Client: The target is mannose-6-phosphate isomerase, of the cupin superfamily: MNIQVVNFEEKFAMISELHSYKVIAQMNDCHFKLVRMKREFIWHSHPETDEVFMIIDGSMQIDLRDRTLTLKQGEMVVIPKGIEHKPSSREECKILLIEPAGTINTGNAGGNLTDVELEWI

My starting nanobody is: QVQLQESGGGLVQSGGSLRLSCAASRNSPDFFWWGWYRQAPGNQRELVASIFLKDDTEYVDSVKGRFTISRDIAENTVYLQMNSLNPEDTAVYYCKGRSLVGGILYSYWGKGTQVTVSS

Modelled complex:
């Protein structure tokens, strides 16, 4: 068993692409992912899974269809499955996401499982 | 199956220009992000330019002012205009496209195109 401390600053430095989800840890069936976010992302939902947004550095908004959430460093929210949301941030925001592993079997969403973004760092 | 195909590589003299294209196969999803990477022998693949959505571009410092990324949304194609080339730009260039379908993020890579800049 290899128990390693994860340093967020070191892991964020390994992420070169904005809006790229990099897996840094797993607990049971949940992945812990880091993402660097800037500007508006796109409206989307996760039909089968809840998703945690936790702000490590900076601030962001998450638009819902009925209201807008504002999150700053040290805050988190759980977006329930099926809820459409659009994240945005004026300046770069560093985020920890927590969500179940294994959205790979979503039928004809991509067809090829090797194309799903699941990079560990 | 989504396939990305680069074209436009080749041999060019220092100071010259090349324009790379990368087209997604028919029936590919919309991409929210495109990137151009390059890999010289013995080096890691590096991101040189990206475009987010319509026109939000970023460049690595070494190509700023010389390279321009652009896209044609209707043709599902990304371009890299490379001007003032020098031998250090010699590499295999790869395009990468990213899509979001059904809440799932996907990445697709092209097969690469060789760019060789002679002195």
């Amino acid at each position: 068993m290899n128990i390693q401390v994860v340093n967020f600053e070191e892991k964020f430095a390994m992420i070169s692409e904005l809006h790229s989800y990099k897996v840094i840890a797993q607990m049971n069936d949940c992945h812990f992912k880091l993402v660097r976010m800037k500007r508006e992302f796109i409206w989307h939902s996760h039909p089968e899974t809840d998703e945690v947004f936790m702000i490590i550095d900076g601030s962001m908004q998450i638009d819902l269809r009925d209201r807008t959430l504002t999150l700053k460093q040290g805050e988190m929210v759980v977006i329930p499955k099926g809820i459409e949301h659009k994240p945005s941030s004026r300046e770069e925001c560093k985020i920890l996401l927590i969500e179940p592993a294994g959205t790979i079997n979503t039928g004809n969403a991509g067809g090829n499982l090797t194309d799903v973004e699941l990079e560990w760092i | 199956q989504v396939q990305l195909q680069e074209s436009g590589g080749g041999l060019v003299q220092s100071g010259g220009s090349l324009r790379l294209s990368c087209a997604a196969s028919r029936n590919s999803p919309d991409f929210f992000w495109w990137g151009w990477y390059r890999q010289a022998p013995g080096n890691q693949r590096e991101l040189v330019a990206s475009i987010f959505l319509k026109d939000d571009t970023e460049y690595v410092d070494s190509v700023k002012g010389r390279f321009t990324i652009s896209r044609d949304i209707a043709e599902n194609t990304v371009y890299l205009q490379m001007n003032s080339l020098n031998p250090e730009d010699t590499a295999v260039y790869y395009c990468k496209g990213r899509s979001l379908v059904g809440g799932i993020l996907y990445s697709y890579w092209g097969k690469g195109t060789q760019v060789t800049v002679s002195s």

How does it sit?

Consultant: It has no reliably predicted placement. All structures and outcomes here are computed rather than measured. Numbering runs sequentially along each chain, following no antibody scheme.

Client: What does F32H do to complex formation?

Consultant: It is predicted to disfavour it. This CDR1 ring becomes smaller and more polar, but neither version docks convincingly, so contacts cannot explain the loss.

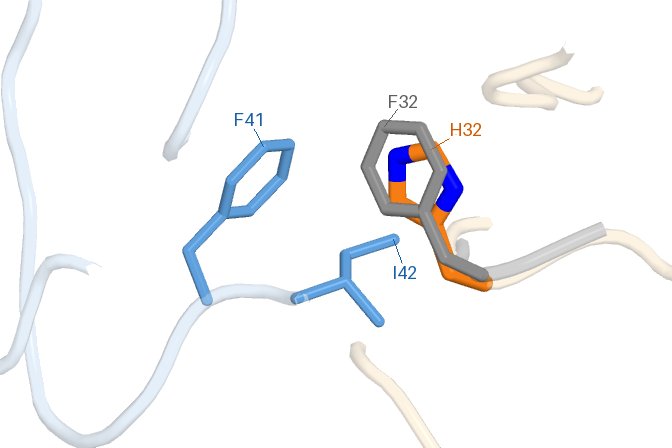
F32H is shown with target Phe41 and Ile42, with the old side chain gray, the new one orange and target residues blue. Throughout, dashed lines are the polar contacts of just the one model drawn; some don't hold up in repeat predictions, and the text doesn't count them.

Client: Does G103A leave affinity intact?

Consultant: No, predicted affinity drops. Alanine may restrict the CDR3 backbone, though without a dependable pose that is conjecture.

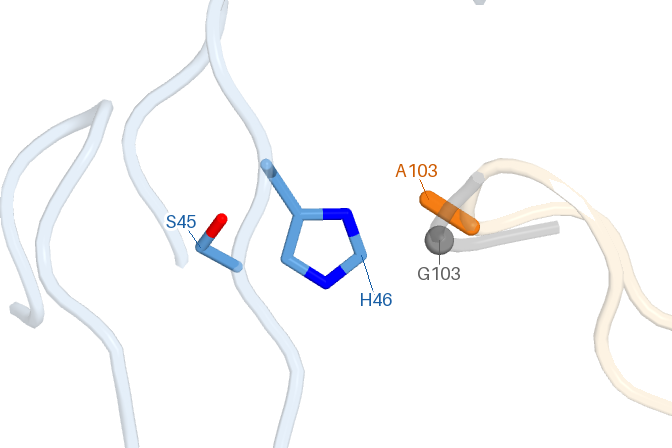
G103A is shown with target Ser45 and His46.

Client: Would you expect D56N with L105I to loosen the hold?

Consultant: Yes, the modelled hold loosens. Removing a CDR2 charge and moving a CDR3 side chain's branch point leaves the placement unresolved. The starting design remains the incumbent.

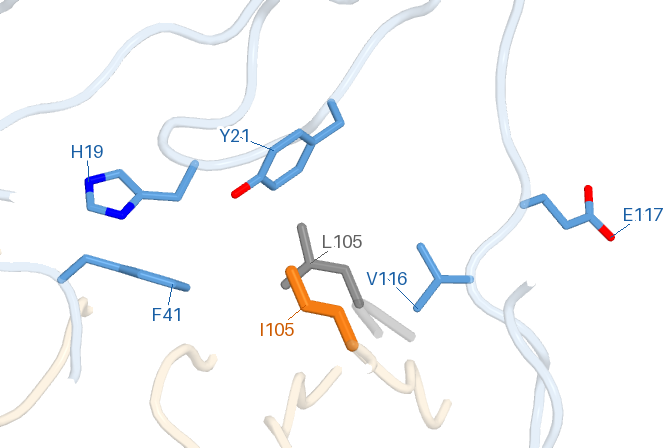
L105I is shown with target His19, Tyr21 and Glu117.

Client: Judge F52L, L105Q and Y106F together: does binding drop?

Consultant: No, predicted binding climbs sharply, and this variant becomes the incumbent. A credible pose emerges, with Leu52 of CDR2 against target His19. In CDR3, Gln105 hydrogen-bonds to the target's His19 backbone, rests on its Tyr21 and pairs backbones with its Glu117. Phe106 nestles among target Thr106, Ala109, Gly111, Asp115 and Val116. Glutamine offers a side-chain hydrogen bond that leucine cannot, but this variant alone cannot apportion the credit.

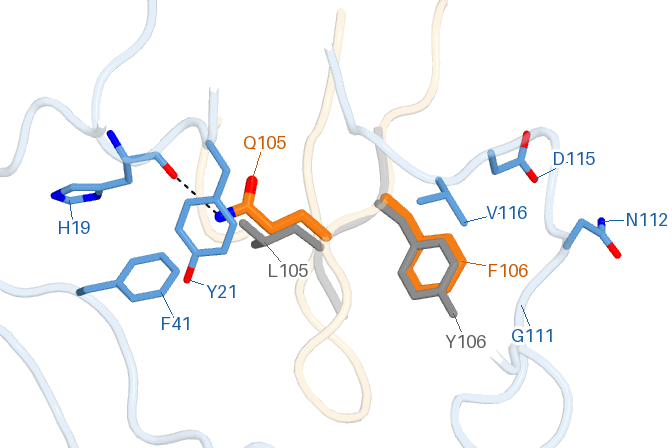
L105Q and Y106F are shown with target His19, Tyr21, Asp115 and Val116.

Client: How do L52F, K96Y and S107Y affect the thermodynamic favourability of binding?

Consultant: It goes down steeply in the prediction, and the pose becomes uncertain. In the incumbent's CDR3, Lys96 forms salt bridges with target Glu17 and Glu117, and Ser107 hydrogen-bonds to the latter. Lost charge or crowding by the new rings could be responsible.

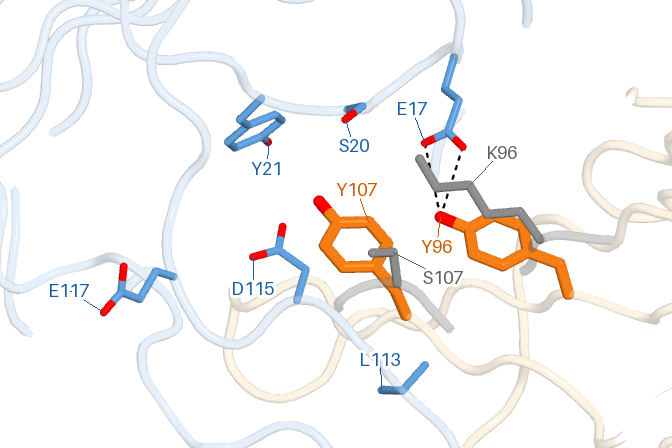
S107Y and K96Y are shown with target Glu17, Asp115 and Glu117.

Client: Tell me plainly whether W33Y with S107N helps or harms.

Consultant: It harms predicted binding greatly. Trp33 lies against target Glu17, which tyrosine hardly reaches. Asn107 keeps a hydrogen bond to target Glu117 but loses serine's backbone pairing with target Asp115. Farther off, the salt bridge from binder Glu58 to target Arg36 disappears.

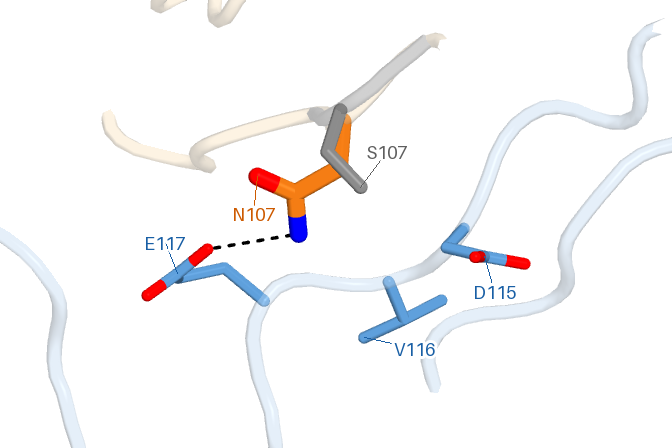
S107N is shown with target Asp115, Val116 and Glu117.

Client: Predict the effect of R98A with Y108R on complex formation.

Consultant: It is predicted to be strongly disfavoured, with no trustworthy pose. Binder Arg98 engages the target through a salt bridge to Glu17 and hydrogen bonds to Ser20 and the Leu18 backbone, none of which a methyl can supply. Tyr108's packing against target Asp115 may matter too.

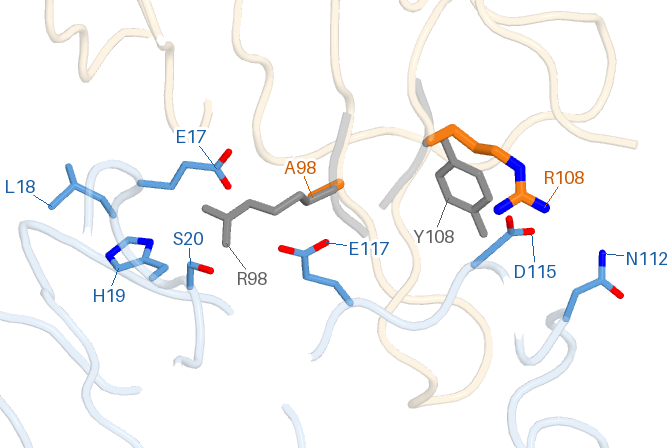
R98A and Y108R are overlaid on the incumbent's pose with target Glu17, Ser20 and Asp115.

Client: Does affinity survive L52A, G103R and F106W intact?

Consultant: No, computed affinity drops, and the binder shifts. Ala52 gives up target His19, Arg103 reaches target Pro47, and Trp106 lies on target Gly107, Asn108 and Ala109. Despite some new packing, salt bridges from Lys54 to target Glu40 and from Lys96 to target Glu117 break. Perhaps the larger ring cannot fit where phenylalanine sits.

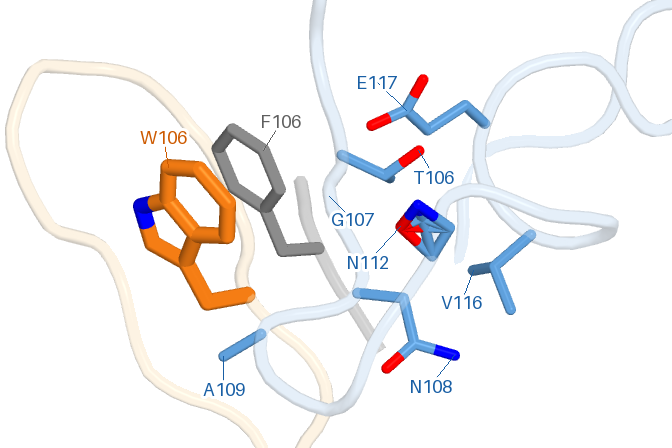
F106W is shown with target Gly107, Asn108 and Ala109.

Client: Would K96D with F106V loosen the hold?

Consultant: Yes, the expected hold loosens greatly, leaving no clear placement. Aspartate brings negative charge where lysine pairs with target Glu17 and Glu117, and valine has less packing surface than phenylalanine. Either could hurt.

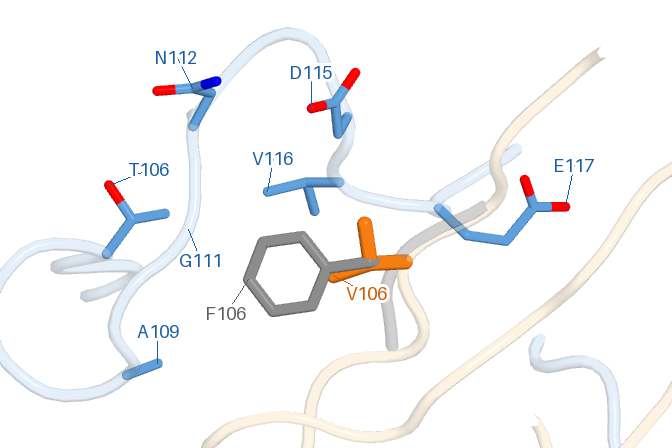
F106V is overlaid on the incumbent's pose with target Thr106, Asp115 and Val116.

Client: Judge L52I with R98K: does binding drop?

Consultant: Yes, predicted binding drops heavily, and the docking becomes unreliable. Lysine keeps the charge but lacks arginine's broad array of hydrogen-bond donors, while isoleucine's branching may fit poorly against target His19. Their effects cannot be separated here.

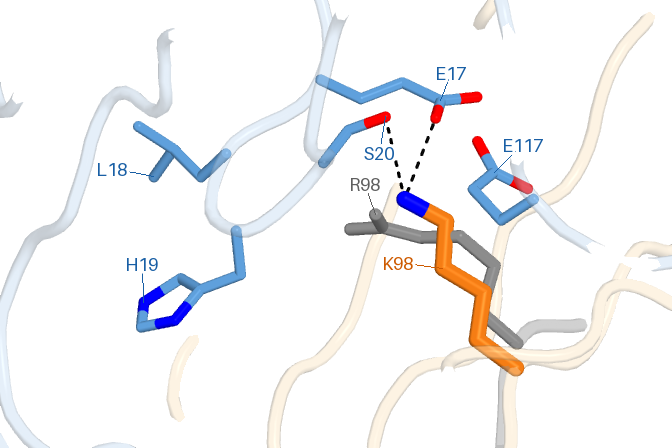
R98K is shown with target Glu17, Leu18 and Ser20.

Client: How is the favourability of binding affected by S107A?

Consultant: It is predicted to go up, making this the incumbent. Ala107 gives up serine's hydrogen bond to target Glu117, yet still touches that residue and pairs backbones with target Asp115. Binder Arg98 gains a salt bridge to target Glu117 and packing against target Glu17. Removing the hydroxyl plausibly frees the carboxylate for a charged partner.

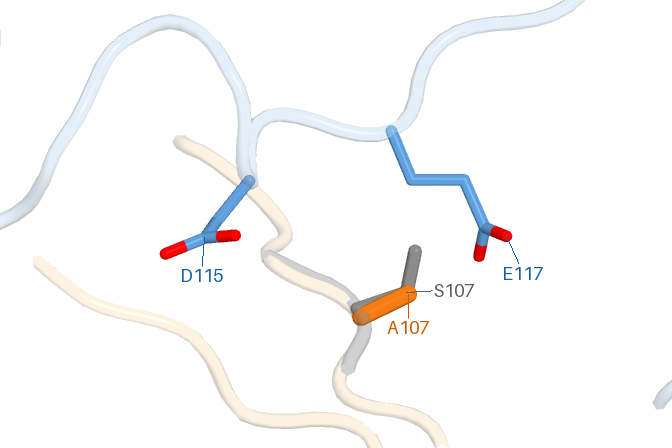
S107A is shown with target Asp115 and Glu117.

Client: Plainly, does F32W with Y108F help or harm?

Consultant: It harms modelled binding badly. Both positions keep their target partners: His19, Phe41 and Ile42 for position 32, and Asp115 for 108. Local contacts therefore explain little, although elsewhere Glu58 loses its salt bridge to target Arg36 and Arg98 its packing against target Glu17.

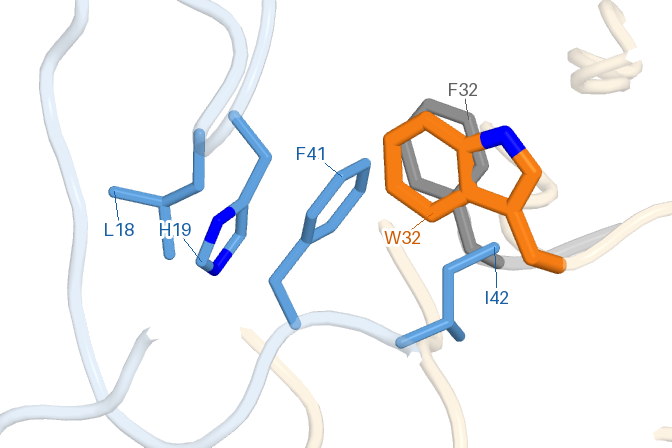
F32W is shown with target His19, Phe41 and Ile42.

Client: What would W33M, Q105M and F106V do to complex formation?

Consultant: They are predicted to disfavour it strongly, with no settled pose. The variant removes the ring against target Glu17, the amide that bonds to the target's His19 backbone, and the ring against target Val116. Any of these losses could contribute.

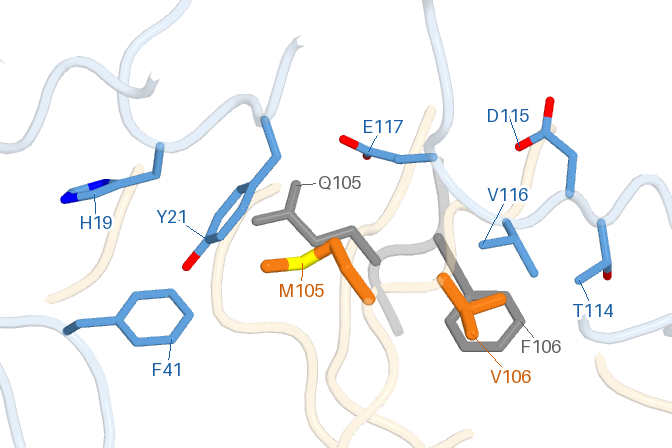
Q105M and F106V are shown with target His19, Tyr21 and Val116.

Client: Do L52T, L100V and F106Y leave affinity intact?

Consultant: No, predicted affinity falls steeply, and the placement is doubtful. Leu52 covers target Leu18 and His19, while Leu100 covers target Phe41, Ile42 and His44. Shorter side chains may not reach them, and a hydroxyl at binder position 106 may be hard to accommodate.

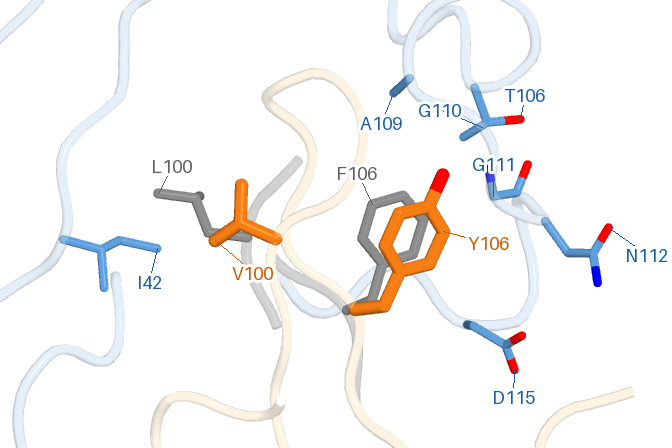
F106Y and L100V are overlaid on the incumbent's pose with target Ile42, Gly111 and Asp115.

Client: Would you expect L52F alone to loosen the hold?

Consultant: Yes, the computed hold loosens greatly. Phenylalanine keeps target His19 but trades the target's Leu18 for its Glu40 and Phe41. Meanwhile Lys54 loses its salt bridge to target Glu40, and Gln105 leaves target Tyr21. This isolates a preference for leucine, probably because the ring disturbs neighbouring interactions.

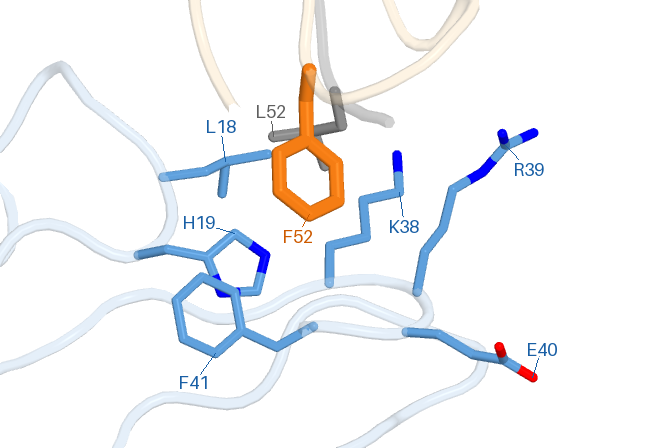
L52F is shown with target Leu18, His19, Glu40 and Phe41.

Client: Judge the F106I variant: does binding drop?

Consultant: Yes, it is predicted to drop. Isoleucine only grazes target Thr114 and Asp115, replacing the ring's broad contact. Binder Val101 and Ile104 also lose target Ala109 and Val116, respectively, suggesting that phenylalanine helps seat the surrounding loop.

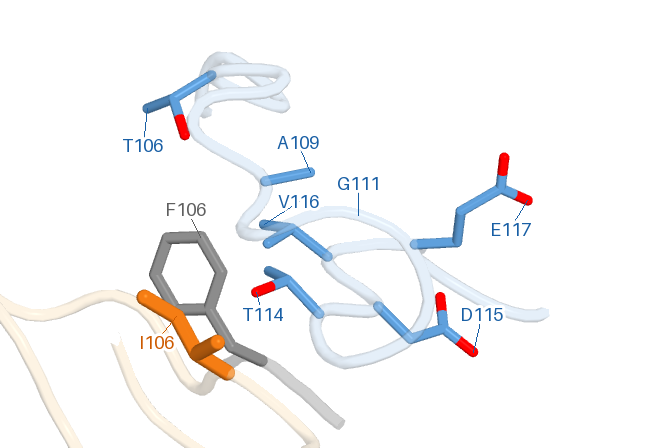
F106I is shown with target Ala109, Thr114, Asp115 and Val116.

Client: How does the favourability of binding respond to R98Y, G103S and I104L?

Consultant: It goes down sharply in the model, and no pose is convincing. Tyrosine cannot reproduce Arg98's salt bridges to target Glu17 and Glu117. That is a plausible cause, but serine also adds bulk near target Ser45 and His46, and leucine changes the shape presented to target Val116.

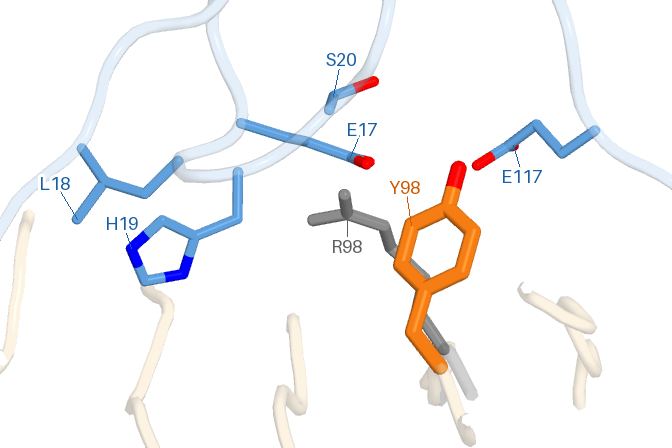
R98Y is overlaid on the incumbent's pose with target Glu17, Ser20 and Glu117.

Client: Tell me whether L53F with D56E helps or harms.

Consultant: It helps predicted binding, and both CDR2 substitutions are kept. Leu53 merely brushes target Ile42, whereas Phe53 spreads across target Glu40, Phe41 and Ile42. Asp56 pairs with target Arg39, and the longer Glu56 forms a salt bridge with target Lys38 as well. Greater reach may help at either position.

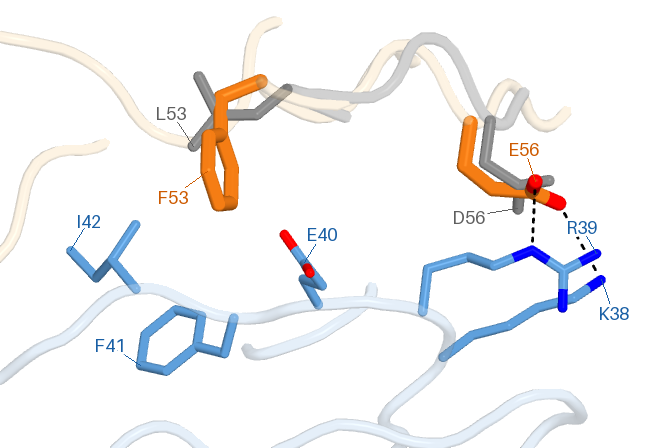
D56E and L53F are shown with target Lys38, Arg39, Glu40, Phe41 and Ile42.

Client: Which design is best overall?

Consultant: The one carrying F52L, L53F, D56E, L105Q, Y106F and S107A, with a confidently modelled interface and far better predicted binding than the start: QVQLQESGGGLVQSGGSLRLSCAASRNSPDFFWWGWYRQAPGNQRELVASILFKDETEYVDSVKGRFTISRDIAENTVYLQMNSLNPEDTAVYYCKGRSLVGGIQFAYWGKGTQVTVSS

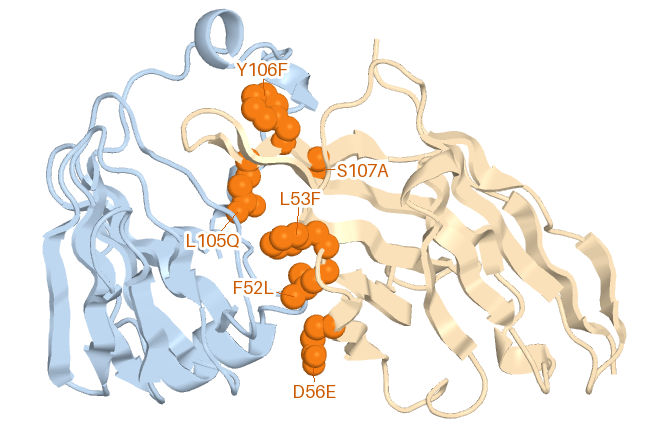
The whole final complex shows the target in pale blue and the binder in pale orange, with side chains that differ from the start as orange spheres.

Client: What does this target want from a binder?

Consultant: The predictions favour complementary charges: Lys96 and Arg98 facing target Glu17 and Glu117, Lys54 facing target Glu40, Glu56 facing target Lys38 and Arg39, and Glu58 facing target Arg36. They also favour CDR3 backbone pairing with target Asp115 and Glu117, with glutamine's amide at binder position 105 and a small alanine at 107.

For packing, single substitutions support binder Leu52 over phenylalanine and Phe106 over isoleucine. Phe32, Phe53 and Leu100 cover target Phe41 and Ile42, and Trp33 meets target Glu17, though those preferences rest mainly on combined substitutions.

The predictions argue against removing CDR3's positive charges, crowding binder positions 52 and 107, or resizing the ring at 106. Even conservative-looking substitutions at these contacts deserve caution.